The target was a MerR family transcriptional regulator from Pseudomonadota, possibly a single domain of it.

Target sequence: MTQEHIALSLEETRLTVDELSVSCTVSREWIVQHVQAGVLLADPSPDPSGWGFSGRDLLRVRRLYALERDFDANPELAGLVADLFDELERLRGRLRRAGLPVD

Starting nanobody, numbered sequentially along the chain: QVQLQESGGGLVQAGGSLRLSCAASGSDISNYLAGWYRQAPGKQREFVAISLESITIYAGSVKGRFTISRDNAKNTVYLQMNSLEPEDTAVYYCNVFRDNKGYWGQGTQVTVSA

Modelled complex:
Amino acid sequence: MTQEHIALSLEETRLTVDELSVSCTVSREWIVQHVQAGVLLADPSPDPSGWGFSGRDLLRVRRLYALERDFDANPELAGLVADLFDELERLRGRLRRAGLPVD
Amino acid sequence: QVQLQESGGGLVQAGGSLRLSCAASGSDISNYLAGWYRQAPGKQREFVAISLESITIYAGSVKGRFTISRDNAKNTVYLQMNSLEPEDTAVYYCNVFRDNKGYWGQGTQVTVSA
């Protein structure tokens, strides 16, 4: 399975708050707080029961939780670091598609 | 499996400088997220500085006075602390993080007297 195939599959996945909570072993309250803080983005809905998330959000939740647990980042710092990781992965992907070496 | 040992703390007068070192063993930490935190008595541990690749980020209270750096040949992360103030008094902790797992040092005491 290629990295492009995995990425497309993750973006096509649709998860509810409950499904995300179970999959990542975090509370619903944790997810709600991180959406309200702007660290997670959900498909909009008047209440959390209607929010939608992708498989990319699943990976982001796991990273945020690990940064908060193991790097003692508050949610804002965890979000900033997660964004930096995402940007680095994006740039490395562009280099690979152009046939250039990546670290 | 990564062990971290901080050193370089001590007593210094206000306006002085110290350099903290965080030596890593068990794995090469060149591409890990690295950070310095501090905890003053009776306060929560707070972010000081982080380094990831060529990117560094500082807490506002230390920006311009503190510099995080690395020596990858020595597998070591540094915090250069200049223009120290009594409010910088704390235990300073080093942390490295990769693959959703982090590792902490034991901390080194920095005391800044007026």

All structures and outcomes were computed, and none was measured by experiment.

## Trial 1

The variant with arginine in place of Lys101 and aspartate in place of Tyr103 showed no predicted gain or loss, so the starting design remained the parent. Both CDR3 positions had only grazed target Asp70. Arginine still did and aspartate made no lasting contact, suggesting that little depended on either.

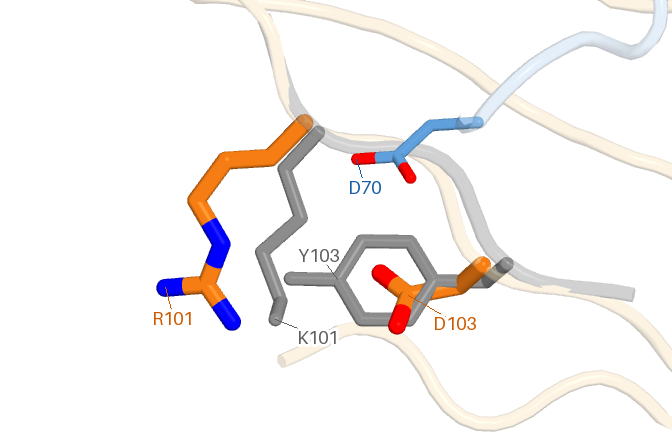
Arg101 and Asp103 near target Asp70, with old side chains gray, new ones orange and target residues blue. These views use one predicted model apiece and draw its polar contacts as dashes; the text counts only contacts that most of the models share.

## Trial 2

After phenylalanine was put in place of Leu33 and arginine in place of Asn95, the binder was predicted to bind far more loosely. Leu33 (CDR1) had packed against target Phe71 and Val81, while Asn95 (CDR3) touched Phe71 and hydrogen-bonded to the Asp70 backbone. The variant could not be placed reliably; either larger side chain may have crowded Phe71.

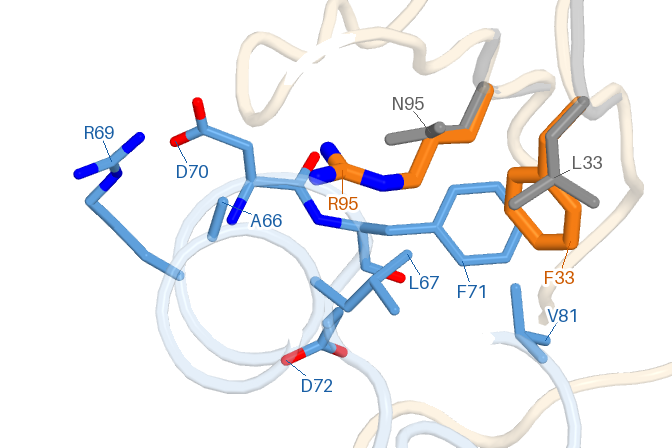
Phe33 and Arg95 overlaid on the parent's pose, near target Asp70, Phe71 and Val81.

## Trial 3

The binder was altered by methionine in place of Asn95 and histidine in place of Lys101, and its predicted grip loosened. No dependable pose emerged. Methionine cannot reproduce asparagine's hydrogen bond to the target backbone, a plausible cause, although the swaps were not separated.

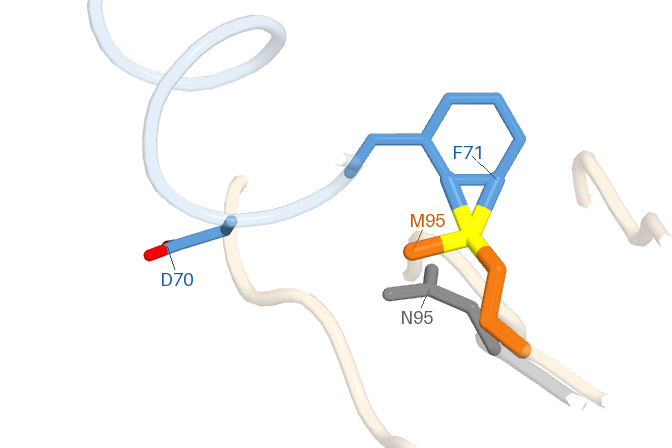
Met95 beside target Asp70 and Phe71.

## Trial 4

For glycine in place of Ser54, the predicted verdict was favorable, and this variant became the parent. Neither residue made steady contact with the target, so contacts did not explain the gain. Glycine may have eased a turn in CDR2.

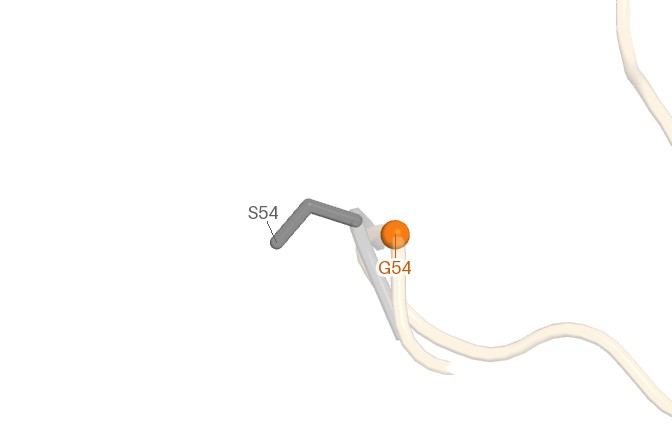
Gly54, with no target residue close enough to draw.

## Trial 5

With tyrosine in place of Leu33 and valine in place of Ile55, predicted binding fell sharply, and the pose was uncertain. Ile55 (CDR2) had rested on target Leu84. Valine shortens that side chain, while tyrosine's bulk and hydroxyl may have suited the nonpolar site by target Phe71 and Val81 poorly.

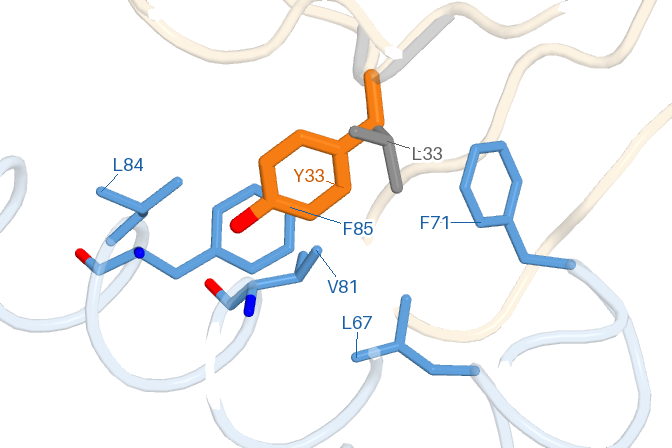
Tyr33 overlaid on the parent's pose, near target Phe71, Val81 and Phe85.

## Trial 6

The variant with phenylalanine in place of Leu52 and histidine in place of Asn95 was dropped, being predicted to bind far worse. Leu52 (CDR2) had lain against the target helix at Phe85 and Leu88. No trustworthy pose was found, and either rigid ring could have disturbed a close fit.

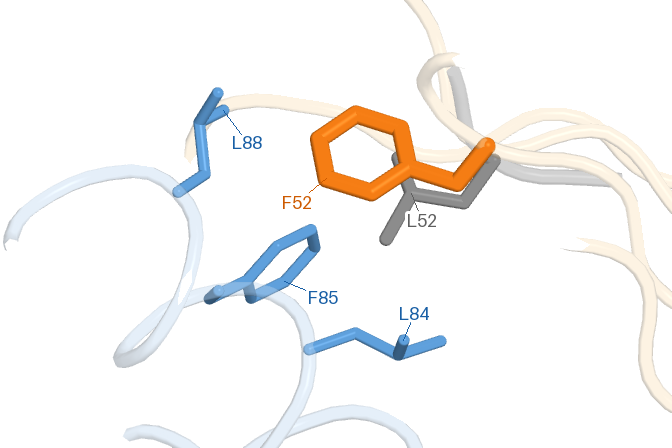
Phe52 beside target Leu84, Phe85 and Leu88.

## Trial 7

After tyrosine was put in place of Asn100, the binder was expected to bind more loosely. Asn100 (CDR3) had sat against target Ala66. The variant's position was unresolved, but the ring may have been too bulky for this helix face.

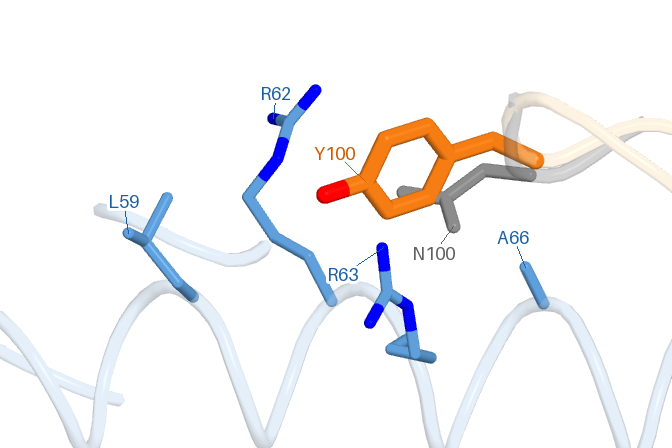
Tyr100 near target Arg62, Arg63 and Ala66.

## Trial 8

The binder received leucine in place of Glu53 and tyrosine in place of Phe97, and its modelled grip loosened greatly, leaving no reliable pose. Glu53 (CDR2) had touched target Leu88 and formed a salt bridge with Arg92. Phe97 (CDR3) had nestled among target Ala66, Leu67, Asp70, Phe71 and Phe85, a largely nonpolar pocket where an added hydroxyl could be costly. Either swap may have been responsible.

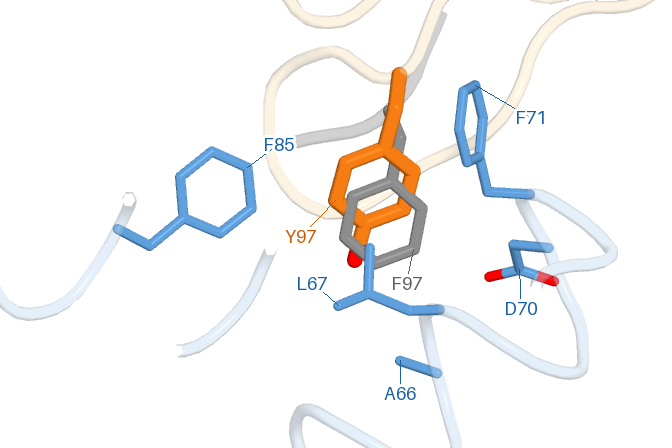
Tyr97 among target Ala66, Leu67, Asp70, Phe71 and Phe85.

## Trial 9

For threonine in place of Ile55 and alanine in place of Gly102, the predicted verdict was neutral, and the parent was retained. Threonine still met target Leu84. Ala102 (CDR3) packed against target Asp70 and Phe71, replacing glycine's backbone hydrogen bond to Asp70.

Nearby, the hydrogen bond from binder Asn95 moved to the Phe71 backbone, and binder Phe97 lost touch with Asp70. Framework Tyr37 traded packing on Phe71 for a hydrogen bond to the target's Asp72 backbone. These shifts apparently balanced.

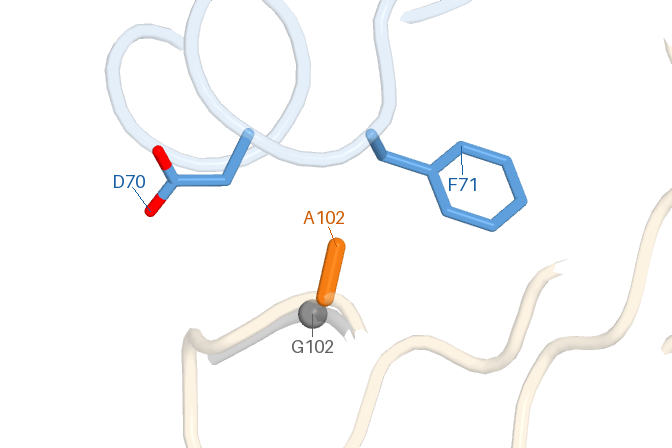
Ala102 beside target Asp70 and Phe71.

## Trial 10

With valine in place of Leu52 and glutamine in place of Lys101, predicted binding fell steeply, and no pose was convincing. Lys101 had scarcely reached the target, so the likelier cause was valine falling short of target Phe85 and Leu88.

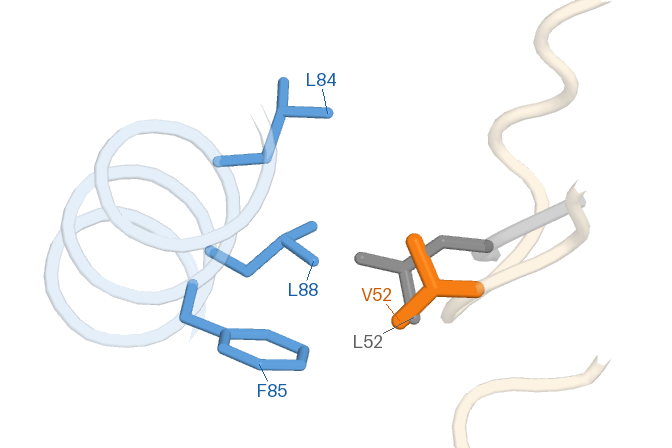
Val52 near target Leu84, Phe85 and Leu88.

## Trial 11

The variant with valine in place of Leu52 and glycine in place of Phe97 was discarded, with far weaker predicted binding. It could not be positioned with confidence. Both swaps removed nonpolar bulk next to target Phe85, and glycine would presumably have left the ring's pocket empty.

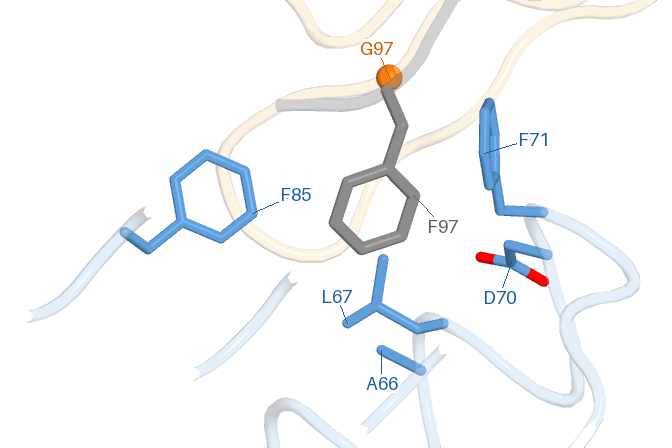
Gly97 overlaid on the parent's pose, near target Leu67, Phe71 and Phe85.

## Trial 12

After glycine was put in place of Glu53, the binder was predicted to bind less tightly. The position lost both its packing on target Leu88 and its salt bridge to Arg92. This trial could not distinguish those losses from the effect of a more flexible loop.

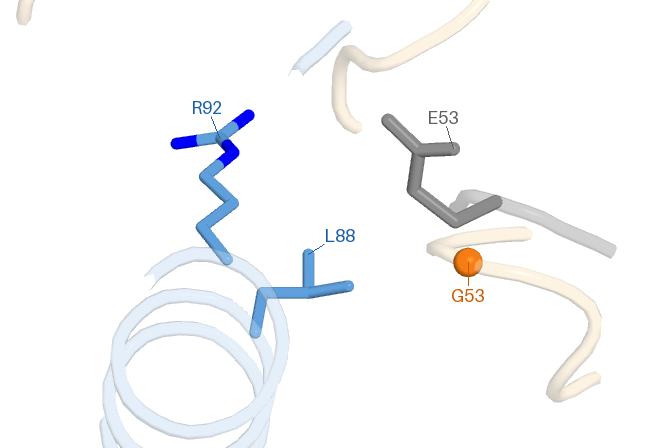
Gly53 near target Leu88 and Arg92.

## Trial 13

The binder was altered by methionine in place of Leu33 and asparagine in place of Gly102, which greatly loosened its predicted grip. The pose was indeterminate. Methionine may have fitted target Phe71 and Val81 less snugly, or asparagine may have crowded target Asp70 where alanine had been tolerated.

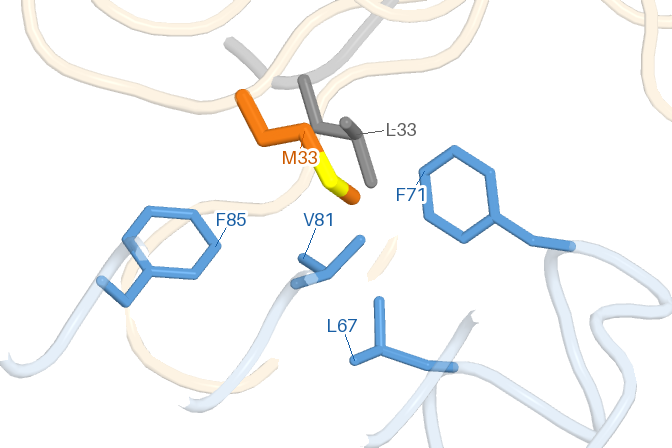
Met33 among target Leu67, Phe71, Val81 and Phe85.

## Trial 14

For valine in place of Glu53, the predicted verdict was unfavorable, with no secure pose. Valine could not pair with target Arg92, and its branching next to the backbone may have suited the loop beside target Leu88 poorly.

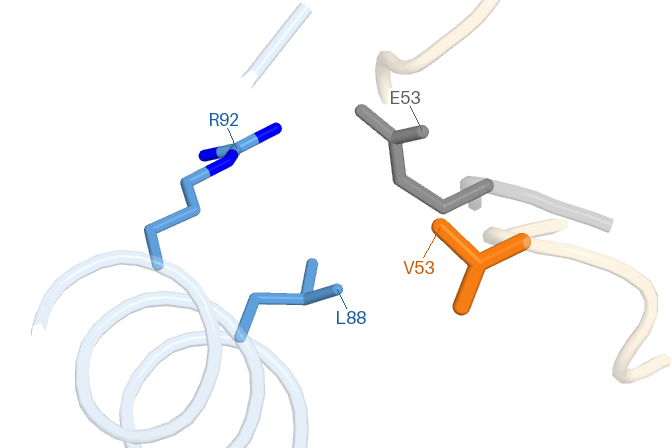
Val53 near target Leu88 and Arg92.

## Trial 15

With tryptophan in place of Tyr32 and alanine in place of Glu53, predicted binding rose, and this variant became the parent. Position 32 (CDR1) had no steady target contact before or after. Ala53 kept the packing on target Leu88, and binder Tyr37 gained a hydrogen bond to the target's Asp72 backbone.

The Arg92 salt bridge was thus dispensable here. Alanine may have supplied the contact that glycine lacked without the bulk of valine or leucine, although neither swap could be credited alone.

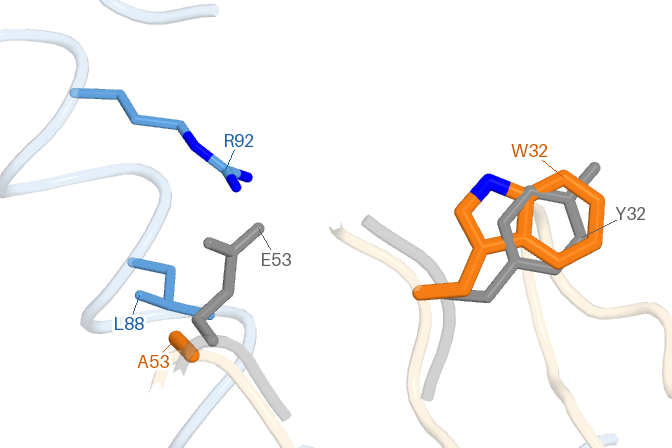
Ala53 and Trp32, shown with target Leu88 and Arg92.

## Trial 16

The variant with tryptophan in place of Leu33 and tyrosine in place of Leu52 was dropped, its predicted binding far worse. In the parent, Leu33 met target Phe71, Val81 and Phe85, and Leu52 met Leu84, Phe85 and Leu88. No credible pose remained, perhaps because the large rings overfilled these adjoining sites.

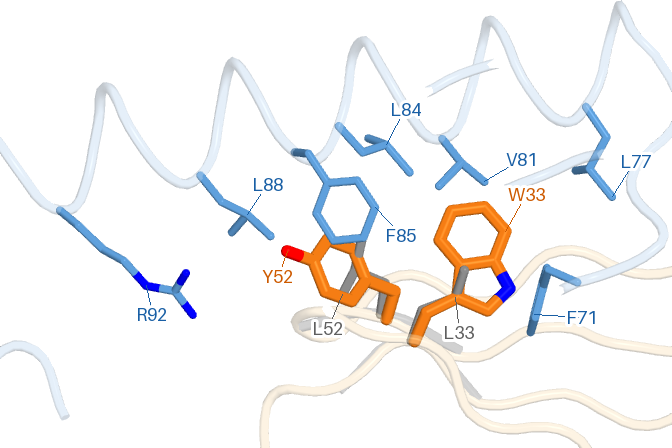
Trp33 and Tyr52 overlaid on the parent's pose, near target Phe71, Val81, Phe85 and Leu88.

## Trial 17

After glutamine was put in place of Asn31 and aspartate in place of Asn100, the binder was expected to bind more loosely. Gln31 (CDR1) brushed target Arg92 as well as Asp103, which asparagine had grazed. Asp100 stayed on target Ala66, turned packing on Arg63 into a salt bridge, and added a backbone hydrogen bond to Arg69. These contacts did not explain the decline, though stripping water from a charged group can cost more than a salt bridge returns.

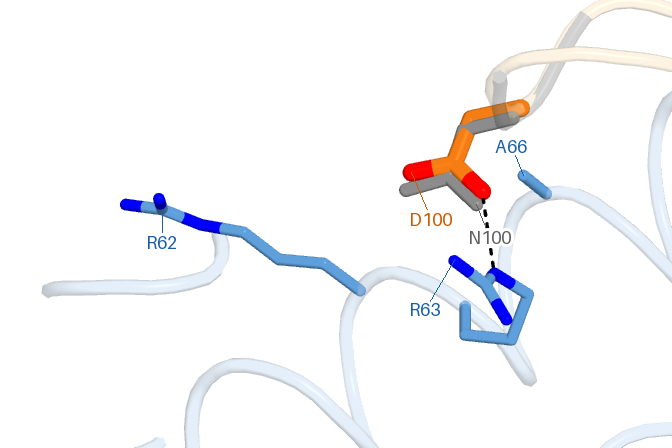
Asp100 beside target Arg62, Arg63 and Ala66.

## Trial 18

The binder received serine in place of Tyr58 and leucine in place of Asn100, and its predicted grip tightened, so both swaps were kept. Position 58 (CDR2) made no lasting target contact in either form. Leu100 extended the packing from target Arg63 and Ala66 to Arg62, while binder Gly102 lost its hydrogen bond to target Asp70. Leucine may have suited the arginines' nonpolar stems better than a ring or a charge, but it was not tested alone.

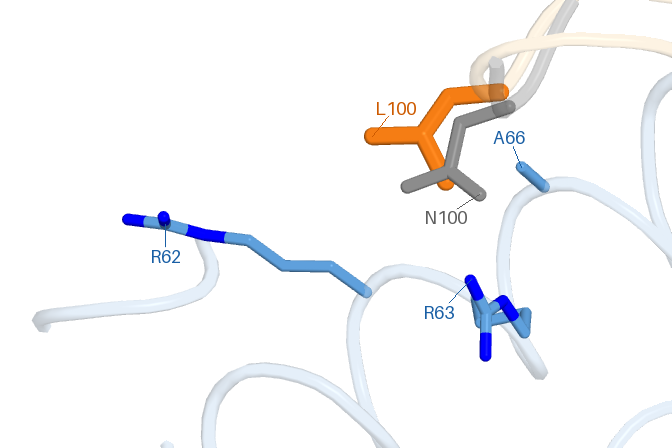
Leu100 against target Arg62, Arg63 and Ala66.

## The best design

The best design, from trial 18, carried Trp32, Ala53, Gly54, Ser58 and Leu100. It was predicted to bind far better than the start, with moderate confidence in its interface.

Final sequence: QVQLQESGGGLVQAGGSLRLSCAASGSDISNWLAGWYRQAPGKQREFVAISLAGITISAGSVKGRFTISRDNAKNTVYLQMNSLEPEDTAVYYCNVFRDLKGYWGQGTQVTVSA

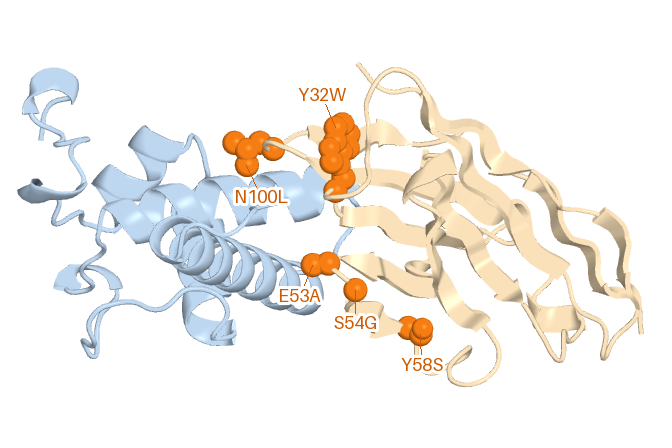
The whole final complex, with the target pale blue, the binder pale orange and side chains that differ from the start as orange spheres.

The predictions favored close nonpolar packing on the target's helices: leucines at binder positions 33 and 52 against Phe71, Val81, Leu84, Phe85 and Leu88, and phenylalanine at 97 in the pocket by Leu67. Binder Phe47, Ile50 and Ile57, never varied, covered target Leu77, Phe71 and Leu80, respectively. Binder Tyr37, Asn95 and Trp104 hydrogen-bonded to the target backbone from Asp70 to Asp72, and binder Arg45 paired with Asp72.

At the binder's periphery, the predictions favored glycine at 54 and, alongside partner swaps, alanine at 53 and leucine at 100. Salt bridges to target Arg63 or Arg92 were not needed. The changes to avoid were glycine or valine at 53, tyrosine at 100, and replacement of Leu33, Leu52, Asn95 or Phe97. Every variant altering those last four fared worse, although each carried two swaps.